The target is a GIY-YIG domain-containing protein.

Target sequence: MNYTYILRCRDGSLYTGWTNNLEKRLACHNEGKGAKYTRARRPVELAYYETFQTKEEAMRREWEIKRMTRAGKILLIEKQWKSGKK

Starting nanobody, numbered sequentially along the chain: EVQLLESGGGLVQPGGSLRLSCAASGFTFGYYPMSWVRQAPGKGPEWVSGIWGDGTTTYYADSVQGRFTISRDNSKNTLYLQMNSLRAEDTAVYYCARGWGLGGGLLKDGKFRESRGQGTLVTVSS

Predicted starting complex, target first:
Amino acid sequence: MNYTYILRCRDGSLYTGWTNNLEKRLACHNEGKGAKYTRARRPVELAYYETFQTKEEAMRREWEIKRMTRAGKILLIEKQWKSGKK
Amino acid sequence: EVQLLESGGGLVQPGGSLRLSCAASGFTFGYYPMSWVRQAPGKGPEWVSGIWGDGTTTYYADSVQGRFTISRDNSKNTLYLQMNSLRAEDTAVYYCARGWGLGGGLLKDGKFRESRGQGTLVTVSS
């Protein structure tokens, strides 16, 4: 499985990435071993993710999300919180 | 290993109040958003409420908006749900869950199944 994700940093900023192991990547970010951006803004928390069968799909979606405004990313996050009606 | 333990359920009359607690262990609590999900007898799971890891932003299902309050104390690794103005339709087993608690994320693929507790029963009856 491959994932595109958004982290919410300590300062409220949003970081977008992709990974094949979401829990390991989140731990890496919070241990200061992830990215320079998130290291300076720890702790970070998982705010959003999407699942893909291929790395290429996850990387393409990462690129799409990175081009969104902050407001666009917030909308994705809020829809995920409320989409679980069953 | 993630462990979540709900408590505080019980029998209450309509209009009454209860406060649920969820003790968390086996992960860094403040790094994860948390959710409450409920399941009434004979029905599918229903997302109730969610809260960011730092406690600053909360979300509620329309059915509980204005009556329930989610909160967390990261120093105690504990998630809470204050339930006021309880109604018969609130009768359910309540679960805390690590993550979004979304039907799609928590319930659809089972990924958050290991990240929820055994539940606490709330019965609202006169």
């Amino acid at each position: 499985m491959n994932y595109t994700y958004i982290l919410r940093c300590r300062d409220g900023s949003l970081y977008t990435g992709w990974t094949n192991n979401l829990e390991k990547r989140l731990a890496c970010h919070n241990e200061g071993k992830g990215a320079k951006y998130t290291r300076a803004r720890r702790p970070v928390e998982l705010a959003y993710y999407e699942t893909f069968q291929t790395k290429e799909e996850a990387m393409r979606r990462e690129w799409e999300i990175k081009r969104m405004t902050r407001a666009g990313k917030i909308l994705l996050i809020e829809k995920q919180w409320k989409s679980g009606k069953k | 290993e993630v462990q979540l333990l709900e408590s505080g359920g019980g029998l209450v009359q309509p209009g009454g109040s209860l406060r649920l607690s969820c003790a968390a262990s086996g992960f860094t609590f403040g790094y994860y958003p948390m959710s409450w999900v409920r399941q009434a007898p004979g029905k599918g799971p229903e997302w109730v409420s969610g809260i960011w890891g730092d406690g600053t932003t909360t979300y509620y299902a329309d059915s509980v908006q204005g009556r329930f309050t989610i909160s967390r104390d990261n120093s105690k690794n504990t998630l809470y749900l204050q339930m006021n103005s309880l109604r018969a339709e609130d009768t359910a087993v309540y679960y805390c869950a690590r993550g979004w608690g979304l039907g799609g994320g928590l319930l659809k693929d089972g990924k958050f199944r290991e990240s929820r507790g055994q539940g606490t029963l709330v019965t609202v009856s006169s």

All structures and binding effects described here were computed, and none was measured.

## Variant 1: position 31

The first variant put methionine in place of Tyr31, a CDR1 residue that lay against the target's Asn30 and Pro43. The calculation disfavored it, and the starting design remained the current lead. No reliable binding pose emerged, so the contacts offered no explanation.

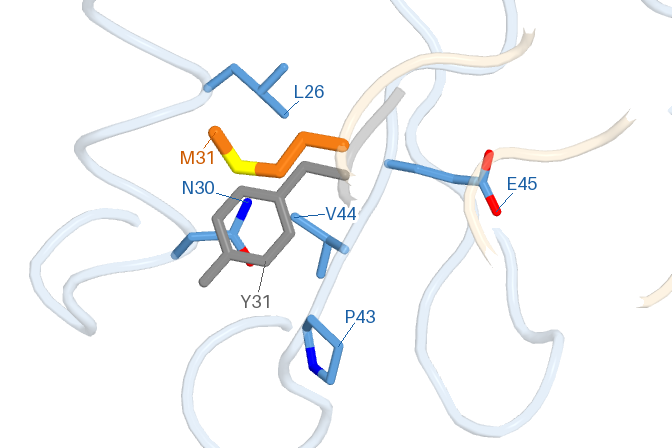
Methionine (orange) in place of Tyr31 (gray), with target residues in blue, including Leu26, Asn30 and Pro43. Dashes in these pictures mark polar contacts in a single prediction; a bond that most other predictions lack is treated as absent in the text.

## Variant 2: position 102

Serine went in place of Leu102 in CDR3, which only grazed the target's Ser83 and Gly84. The calculation was essentially indifferent, and leucine stayed. Serine brushed the target's Ser83 and Lys85, while binder Pro33 gained contact with target Leu46. Position 102 was probably too peripheral here to matter much.

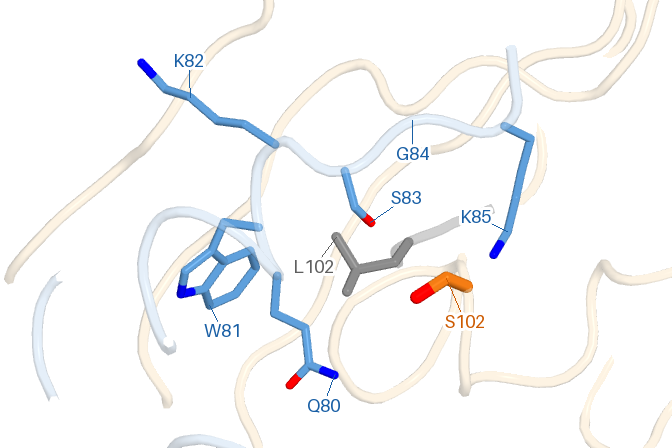
Serine in place of Leu102, beside the target stretch from Gln80 to Lys85.

## Variant 3: positions 54 and 100

This variant had serine in place of Asp54 in CDR2 and proline in place of Trp100 in CDR3. The aspartate had formed a salt bridge with target Arg8 but sat near the like charge of target Glu45. The tryptophan had covered the target from Leu46 to Tyr49, along with Gln80 and Trp81.

The pair was favored and became the current lead. In a shifted pose, Ser54 hydrogen-bonded to target Glu45, Pro100 touched target Tyr48, Tyr49 and Trp81, and binder Thr28 gained hydrogen bonds to target Glu23. Trading repulsion for hydrogen bonding at Glu45 plausibly helped, although neither replacement was made alone.

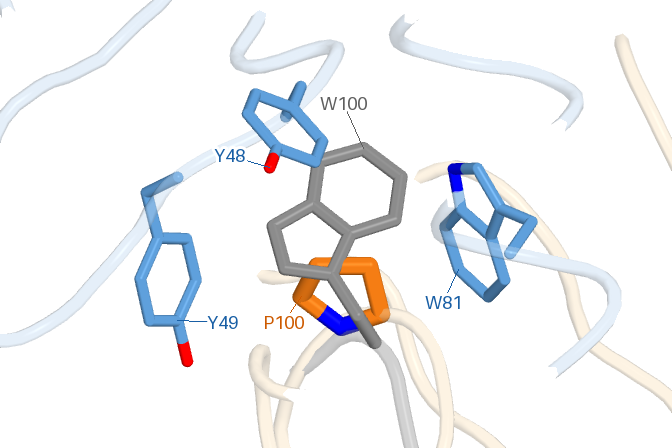
Proline in place of Trp100 near target Tyr48, Tyr49 and Trp81, with the old binder laid onto the new pose.

## Variant 4: positions 34 and 107

Tryptophan in place of Met34 came with tyrosine in place of Leu107. The CDR1 methionine had scarcely reached target Trp81, and the CDR3 leucine had no lasting target contact. The calculation disfavored the combination. Trp34 and Tyr107 only skimmed the target's Trp81 and Met1, respectively, so the rings may have added bulk without useful packing.

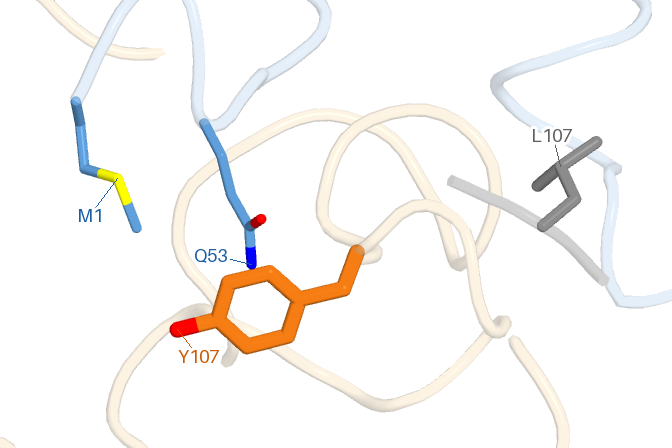
Tyrosine in place of Leu107 near target Met1 and Gln53, with the old binder superposed on the new pose.

## Variant 5: positions 33 and 107

Serine went in place of Pro33, which had rested on the target's Leu46, Tyr49 and Trp81, again with tyrosine in place of the unengaged Leu107. This variant was strongly disfavored. Ser33 kept Trp81 and hydrogen-bonded to target Glu45, but the pose moved and binder Thr28 and Glu114 lost their hydrogen bonds to the target. Losing proline's nonpolar packing was a likely cost, though Tyr107 may have contributed.

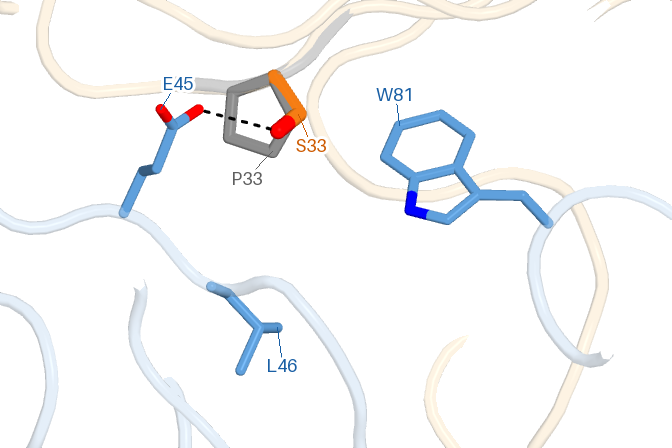
Serine in place of Pro33 near target Glu45, Leu46 and Trp81, with the old binder laid onto the new pose.

## Variant 6: position 31

Isoleucine was tried in place of Tyr31, which now leaned on Glu23 and Leu26 of a target helix. The calculation had no real preference, so tyrosine was retained. Isoleucine met the same residues, suggesting that a branched hydrophobic side chain could stand in for the ring in this pose.

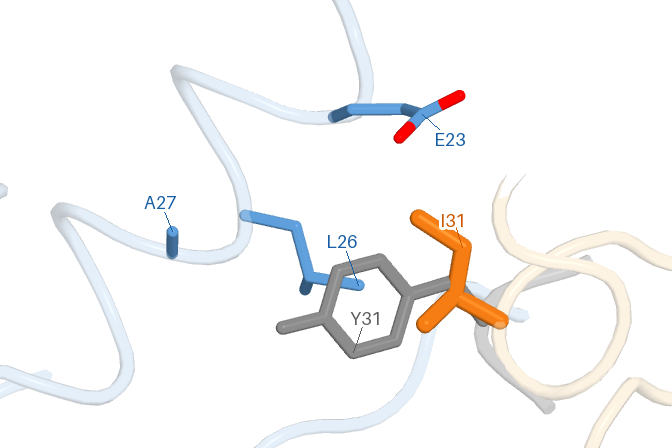
Isoleucine in place of Tyr31, with target Glu23, Leu26 and Ala27.

## Variant 7: position 52

Arginine went in place of Trp52, a CDR2 residue lying against the target's Arg8, Glu45, Ala47 and Trp81. Favored by the calculation, this variant became the current lead.

Arg52 formed a salt bridge with Glu45 and lay alongside Arg8 despite their like charges. The pose adjusted, giving binder Tyr31 a main-chain hydrogen bond with target Leu46, and binder Tyr59 a hydrogen bond to target Glu78. Together these polar interactions probably outweighed the repulsion and the lost ring.

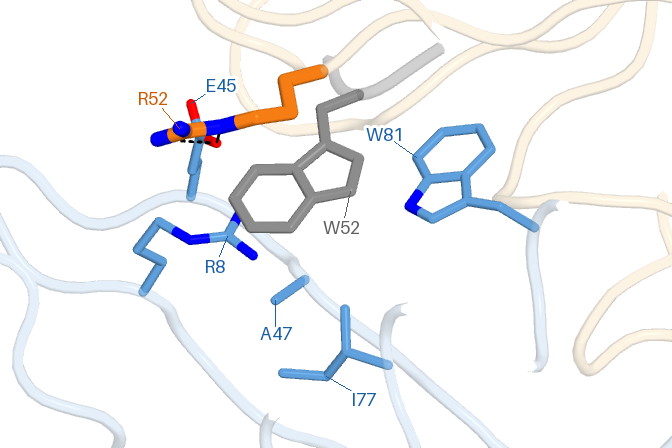
Arginine in place of Trp52, with target Arg8, Glu45, Ala47, Ile77 and Trp81.

## Variant 8: position 100

Tryptophan returned in place of Pro100, which had been touching the target's Tyr49, Gln80 and Trp81. The result was about even, and proline stayed. Tryptophan reached further along the target, from Leu46 to Tyr48, and in the shifted pose target Glu23 exchanged hydrogen bonds with binder Thr28 for a salt bridge with binder Arg98. The tie hinted that position 54 had mattered more in variant 3, though the background differed.

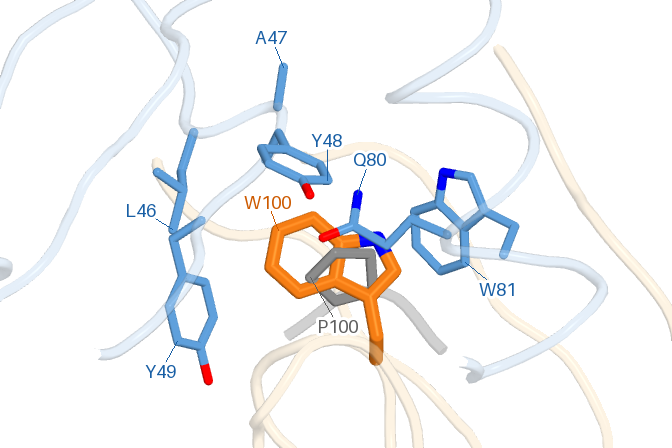
Tryptophan in place of Pro100, with target Leu46 to Tyr49, Gln80 and Trp81.

## Variant 9: positions 54 and 103

Lysine in place of Ser54 was paired with leucine in place of Gly103. The serine had hydrogen-bonded to target Glu45, while the CDR3 glycine had brushed target Gln80 and Gly84. The pair was disfavored. Lys54 touched Glu45 without a hydrogen bond or salt bridge, Leu103 met Gln80, and binder Gly104 lost its backbone bond to target Thr51. The new packing apparently did not repay the lost hydrogen bonds.

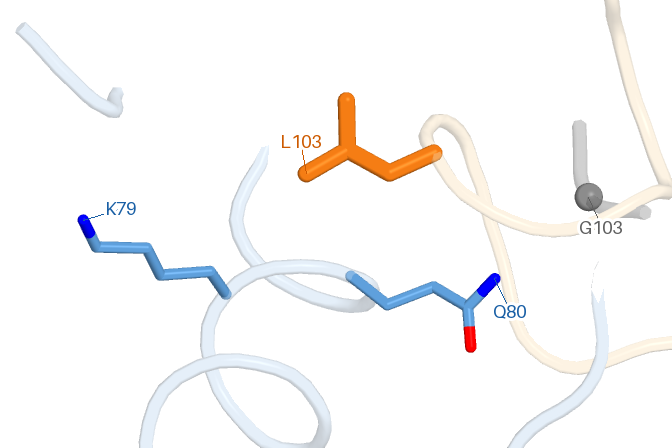
Leucine in place of Gly103 near target Lys79 and Gln80, with the old binder overlaid on the new pose.

## Variant 10: positions 52 and 106

Next came lysine in place of Arg52, the partner of target Glu45, and asparagine in place of Leu106, which had grazed target Gly84. The calculation disfavored this heavily. Lys52 kept the salt bridge and stayed near target Arg8 without packing against it, while binder Tyr31 lost its main-chain bond to target Leu46. Arginine's flat guanidinium group may offer more than charge, but Asn106, with no stable target contact, could also have been responsible.

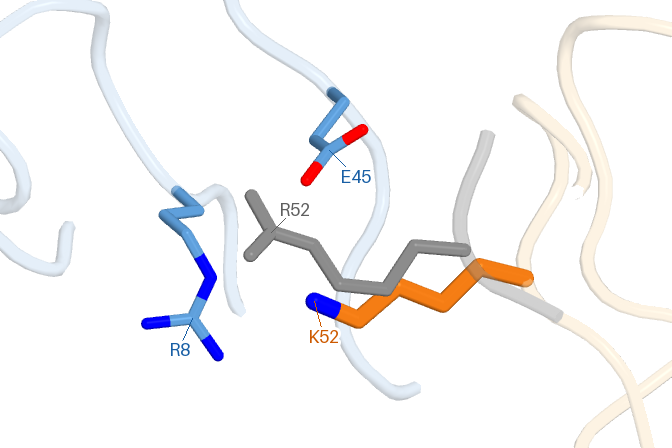
Lysine in place of Arg52, with target Arg8 and Glu45.

## Variant 11: positions 54 and 109

This variant carried asparagine in place of Ser54, which had hydrogen-bonded to target Glu45, and glutamate in place of Asp109, a CDR3 residue with no persistent target contact. The calculation favored it, and both replacements passed into the current lead.

Asn54 kept only the backbone hydrogen bond to Glu45, and Glu109 remained unengaged. Target Glu23 gained a salt bridge with binder Arg98 and lost its bonds to binder Thr28. That exchange had also accompanied the tie in variant 8, so the contacts did not readily explain the gain.

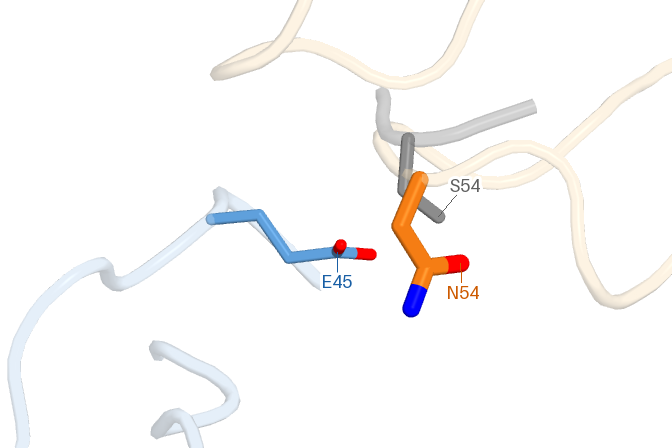
Asparagine in place of Ser54, beside target Glu45.

## Variant 12: position 51

Phenylalanine went in place of Ile51, a CDR2 residue in only glancing contact with target Trp81. It was disfavored by a wide margin. The ring added no packing on the target, and as the pose shifted, binder Tyr31 lost its bond to target Leu46 and binder Arg52 its packing on target Arg8. Position 51 usually faces into the nanobody, so the extra bulk may have displaced the binding loops.

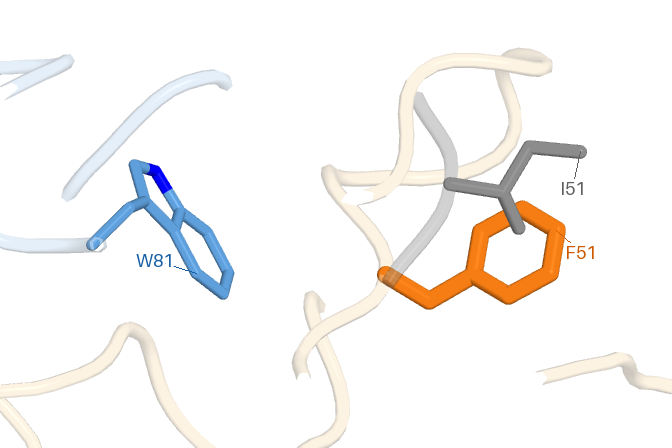
Phenylalanine in place of Ile51, with target Trp81.

## Variant 13: positions 32 and 54

Valine in place of Tyr32 accompanied isoleucine in place of Asn54. The tyrosine had lain against target Leu26 and Leu46, and the asparagine had made a backbone bond to target Glu45. The calculation strongly disfavored the pair. Ile54 preserved that bond and added contact with target Pro43, whereas Val32 hardly reached Leu26. Uncovering the leucines seemed the likelier cost, though the effects were not separated.

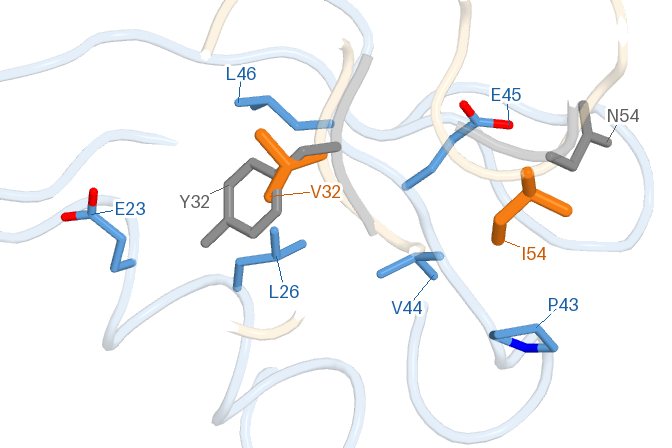
Isoleucine in place of Asn54 and valine in place of Tyr32, with target residues including Leu26, Pro43, Glu45 and Leu46.

## Variant 14: positions 31 and 102

Asparagine went in place of Tyr31 and threonine in place of Leu102. The tyrosine had covered target Leu26 and Asn30 while bonding to the Leu46 backbone, and the leucine now rested on target Gly84. This combination was sharply disfavored. Asn31 kept only the backbone bond, and Thr102 made just faint contacts. Since serine had earlier been tolerated at 102, lost packing at 31 was the more plausible cause.

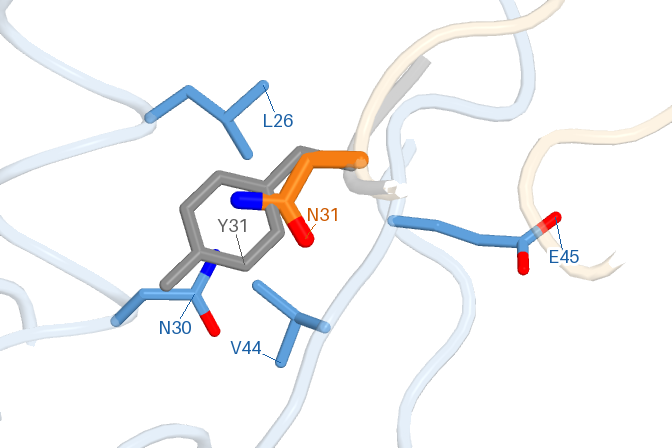
Asparagine in place of Tyr31, with target Leu26, Asn30, Val44 and Glu45.

## Variant 15: positions 50 and 105

Here valine stood in place of Gly50 and lysine in place of Gly105. The glycines had lightly touched the target's Trp81 and Tyr49, respectively. The calculation disfavored the variant strongly. Val50 pressed on Trp81 and Lys105 found no steady partner, while binder Tyr59 let go of target Glu78 and binder Asn54 lost its bond to target Glu45. Valine may have crowded the space around Trp81, or lysine may have disturbed CDR3.

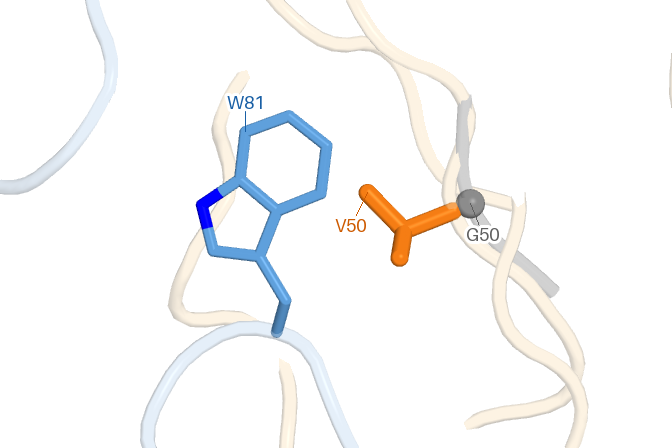
Valine in place of Gly50, beside target Trp81.

## Variant 16: position 104

Leucine was put in place of Gly104, whose backbone had hydrogen-bonded to target Tyr49. It was neither favored nor disfavored, and the current lead kept glycine. The leucine gave up that bond but settled against target Leu22 and Tyr49, apparently a roughly even trade.

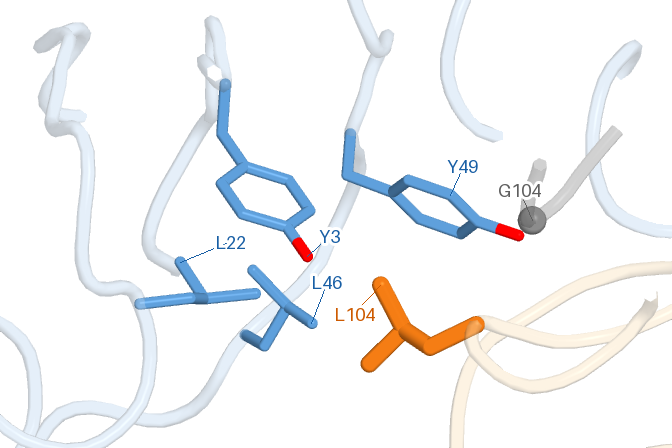
Leucine in place of Gly104 near target Tyr3, Leu22, Leu46 and Tyr49, with the old binder superposed on the new pose.

## Variant 17: positions 31 and 32

Proline in place of Tyr31 was combined with phenylalanine in place of Tyr32. Between them, the tyrosines had covered target Leu26, Asn30 and Leu46. The calculation disfavored the change. Phe32 held both leucines and reached target Glu23, while Pro31 kept Leu26 and the main-chain bond to Leu46 but lost Asn30. Binder Gly53 also lost its backbone bond to target Glu45, and either loss could have mattered.

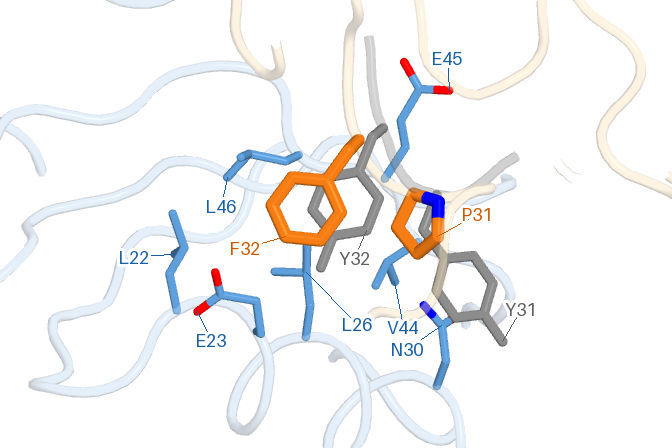
Proline in place of Tyr31 and phenylalanine in place of Tyr32, with target residues including Glu23, Leu26, Asn30 and Leu46.

## Variant 18: positions 52 and 103

Glutamine went in place of Arg52, which had engaged target Arg8 and Glu45, and aspartate in place of Gly103, which had skimmed target Tyr49 and Lys85. The pair was disfavored. Gln52 hydrogen-bonded to Arg8, but the Glu45 salt bridge disappeared, as did the bond from binder Tyr59 to target Glu78. New hydrogen bonds from binder Asn54 and Leu102 seemingly did not compensate, although Asp103, just grazing target Gln80, may have carried its own cost.

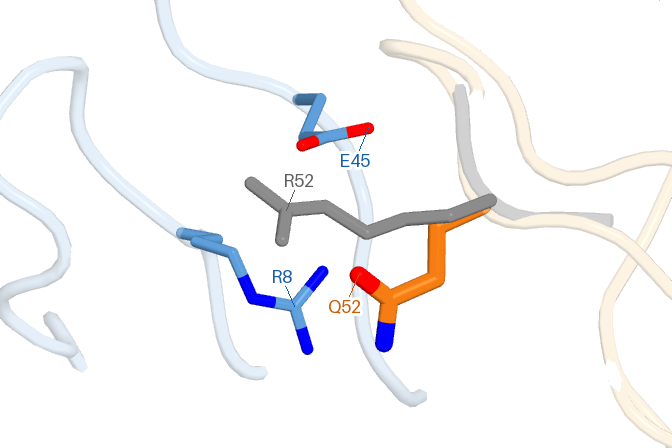
Glutamine in place of Arg52, with target Arg8 and Glu45.

## Variant 19: positions 52 and 108

Tryptophan returned in place of Arg52, the salt-bridge partner of target Glu45, together with aspartate in place of Lys108, which had no regular target contact. The calculation heavily disfavored this variant. Trp52 spread over target Arg8, Glu45, Ala47 and Ile77, but the salt bridge and binder Tyr59's bond to target Glu78 were gone. This agreed with variant 7, though the charge reversal at the still unengaged position 108 may have added to the penalty.

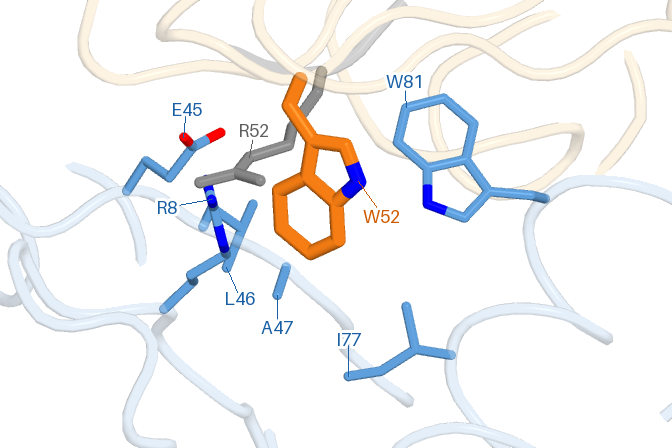
Tryptophan in place of Arg52, with target residues including Arg8, Glu45, Ala47 and Ile77.

## The resulting design

The best design overall was variant 11: EVQLLESGGGLVQPGGSLRLSCAASGFTFGYYPMSWVRQAPGKGPEWVSGIRGNGTTTYYADSVQGRFTISRDNSKNTLYLQMNSLRAEDTAVYYCARGPGLGGGLLKEGKFRESRGQGTLVTVSS

It carried arginine in place of Trp52, asparagine in place of Asp54, proline in place of Trp100 and glutamate in place of Asp109. The calculation strongly favored it over the start, and its interface was predicted with confidence.

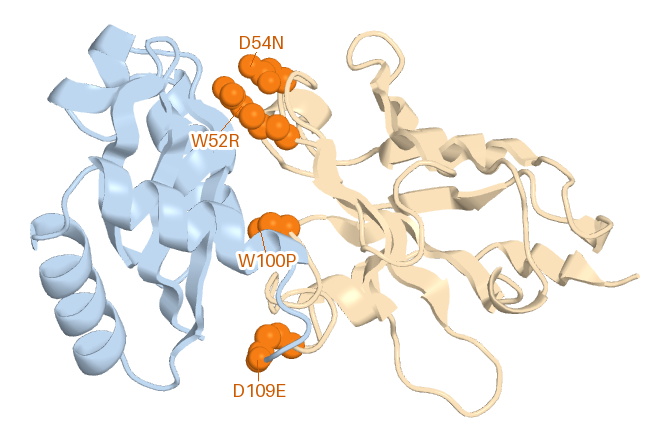
The final complex, with the target pale blue, the binder pale orange and the side chains that differ from the start as orange spheres.

## What the target wants

The predictions favored a CDR2 built around Glu45 on the target's strand, with a salt bridge from binder Arg52, backbone hydrogen bonds from Gly53 and Asn54, and a small, neutral, polar side chain at 54. In CDR1 they favored nonpolar cover for the target's Leu26, Leu46 and Trp81: tyrosine at 31 (or isoleucine, in an earlier pose), an aromatic ring at 32 and proline at 33. The main chain at 31 also bonded to that of target Leu46.

Binder Trp47, Tyr59 and Pro100 completed the packing around target Trp81, with tryptophan about as good at 100. Tyr59 also bonded to target Glu78, and binder Arg98 paired with target Glu23, although positions 47, 59 and 98 were never varied. The CDR3 backbone at 104 and 106 held target Tyr49, and single replacements at 102 and 104 were tolerated.

The predictions argued against extra bulk at binder position 51. Less certainly, because those replacements came in pairs, they also argued against enlarging Gly50, putting small polar residues at 31 or 33, shrinking Tyr32, placing a charge at 54, or exchanging Arg52 even for lysine.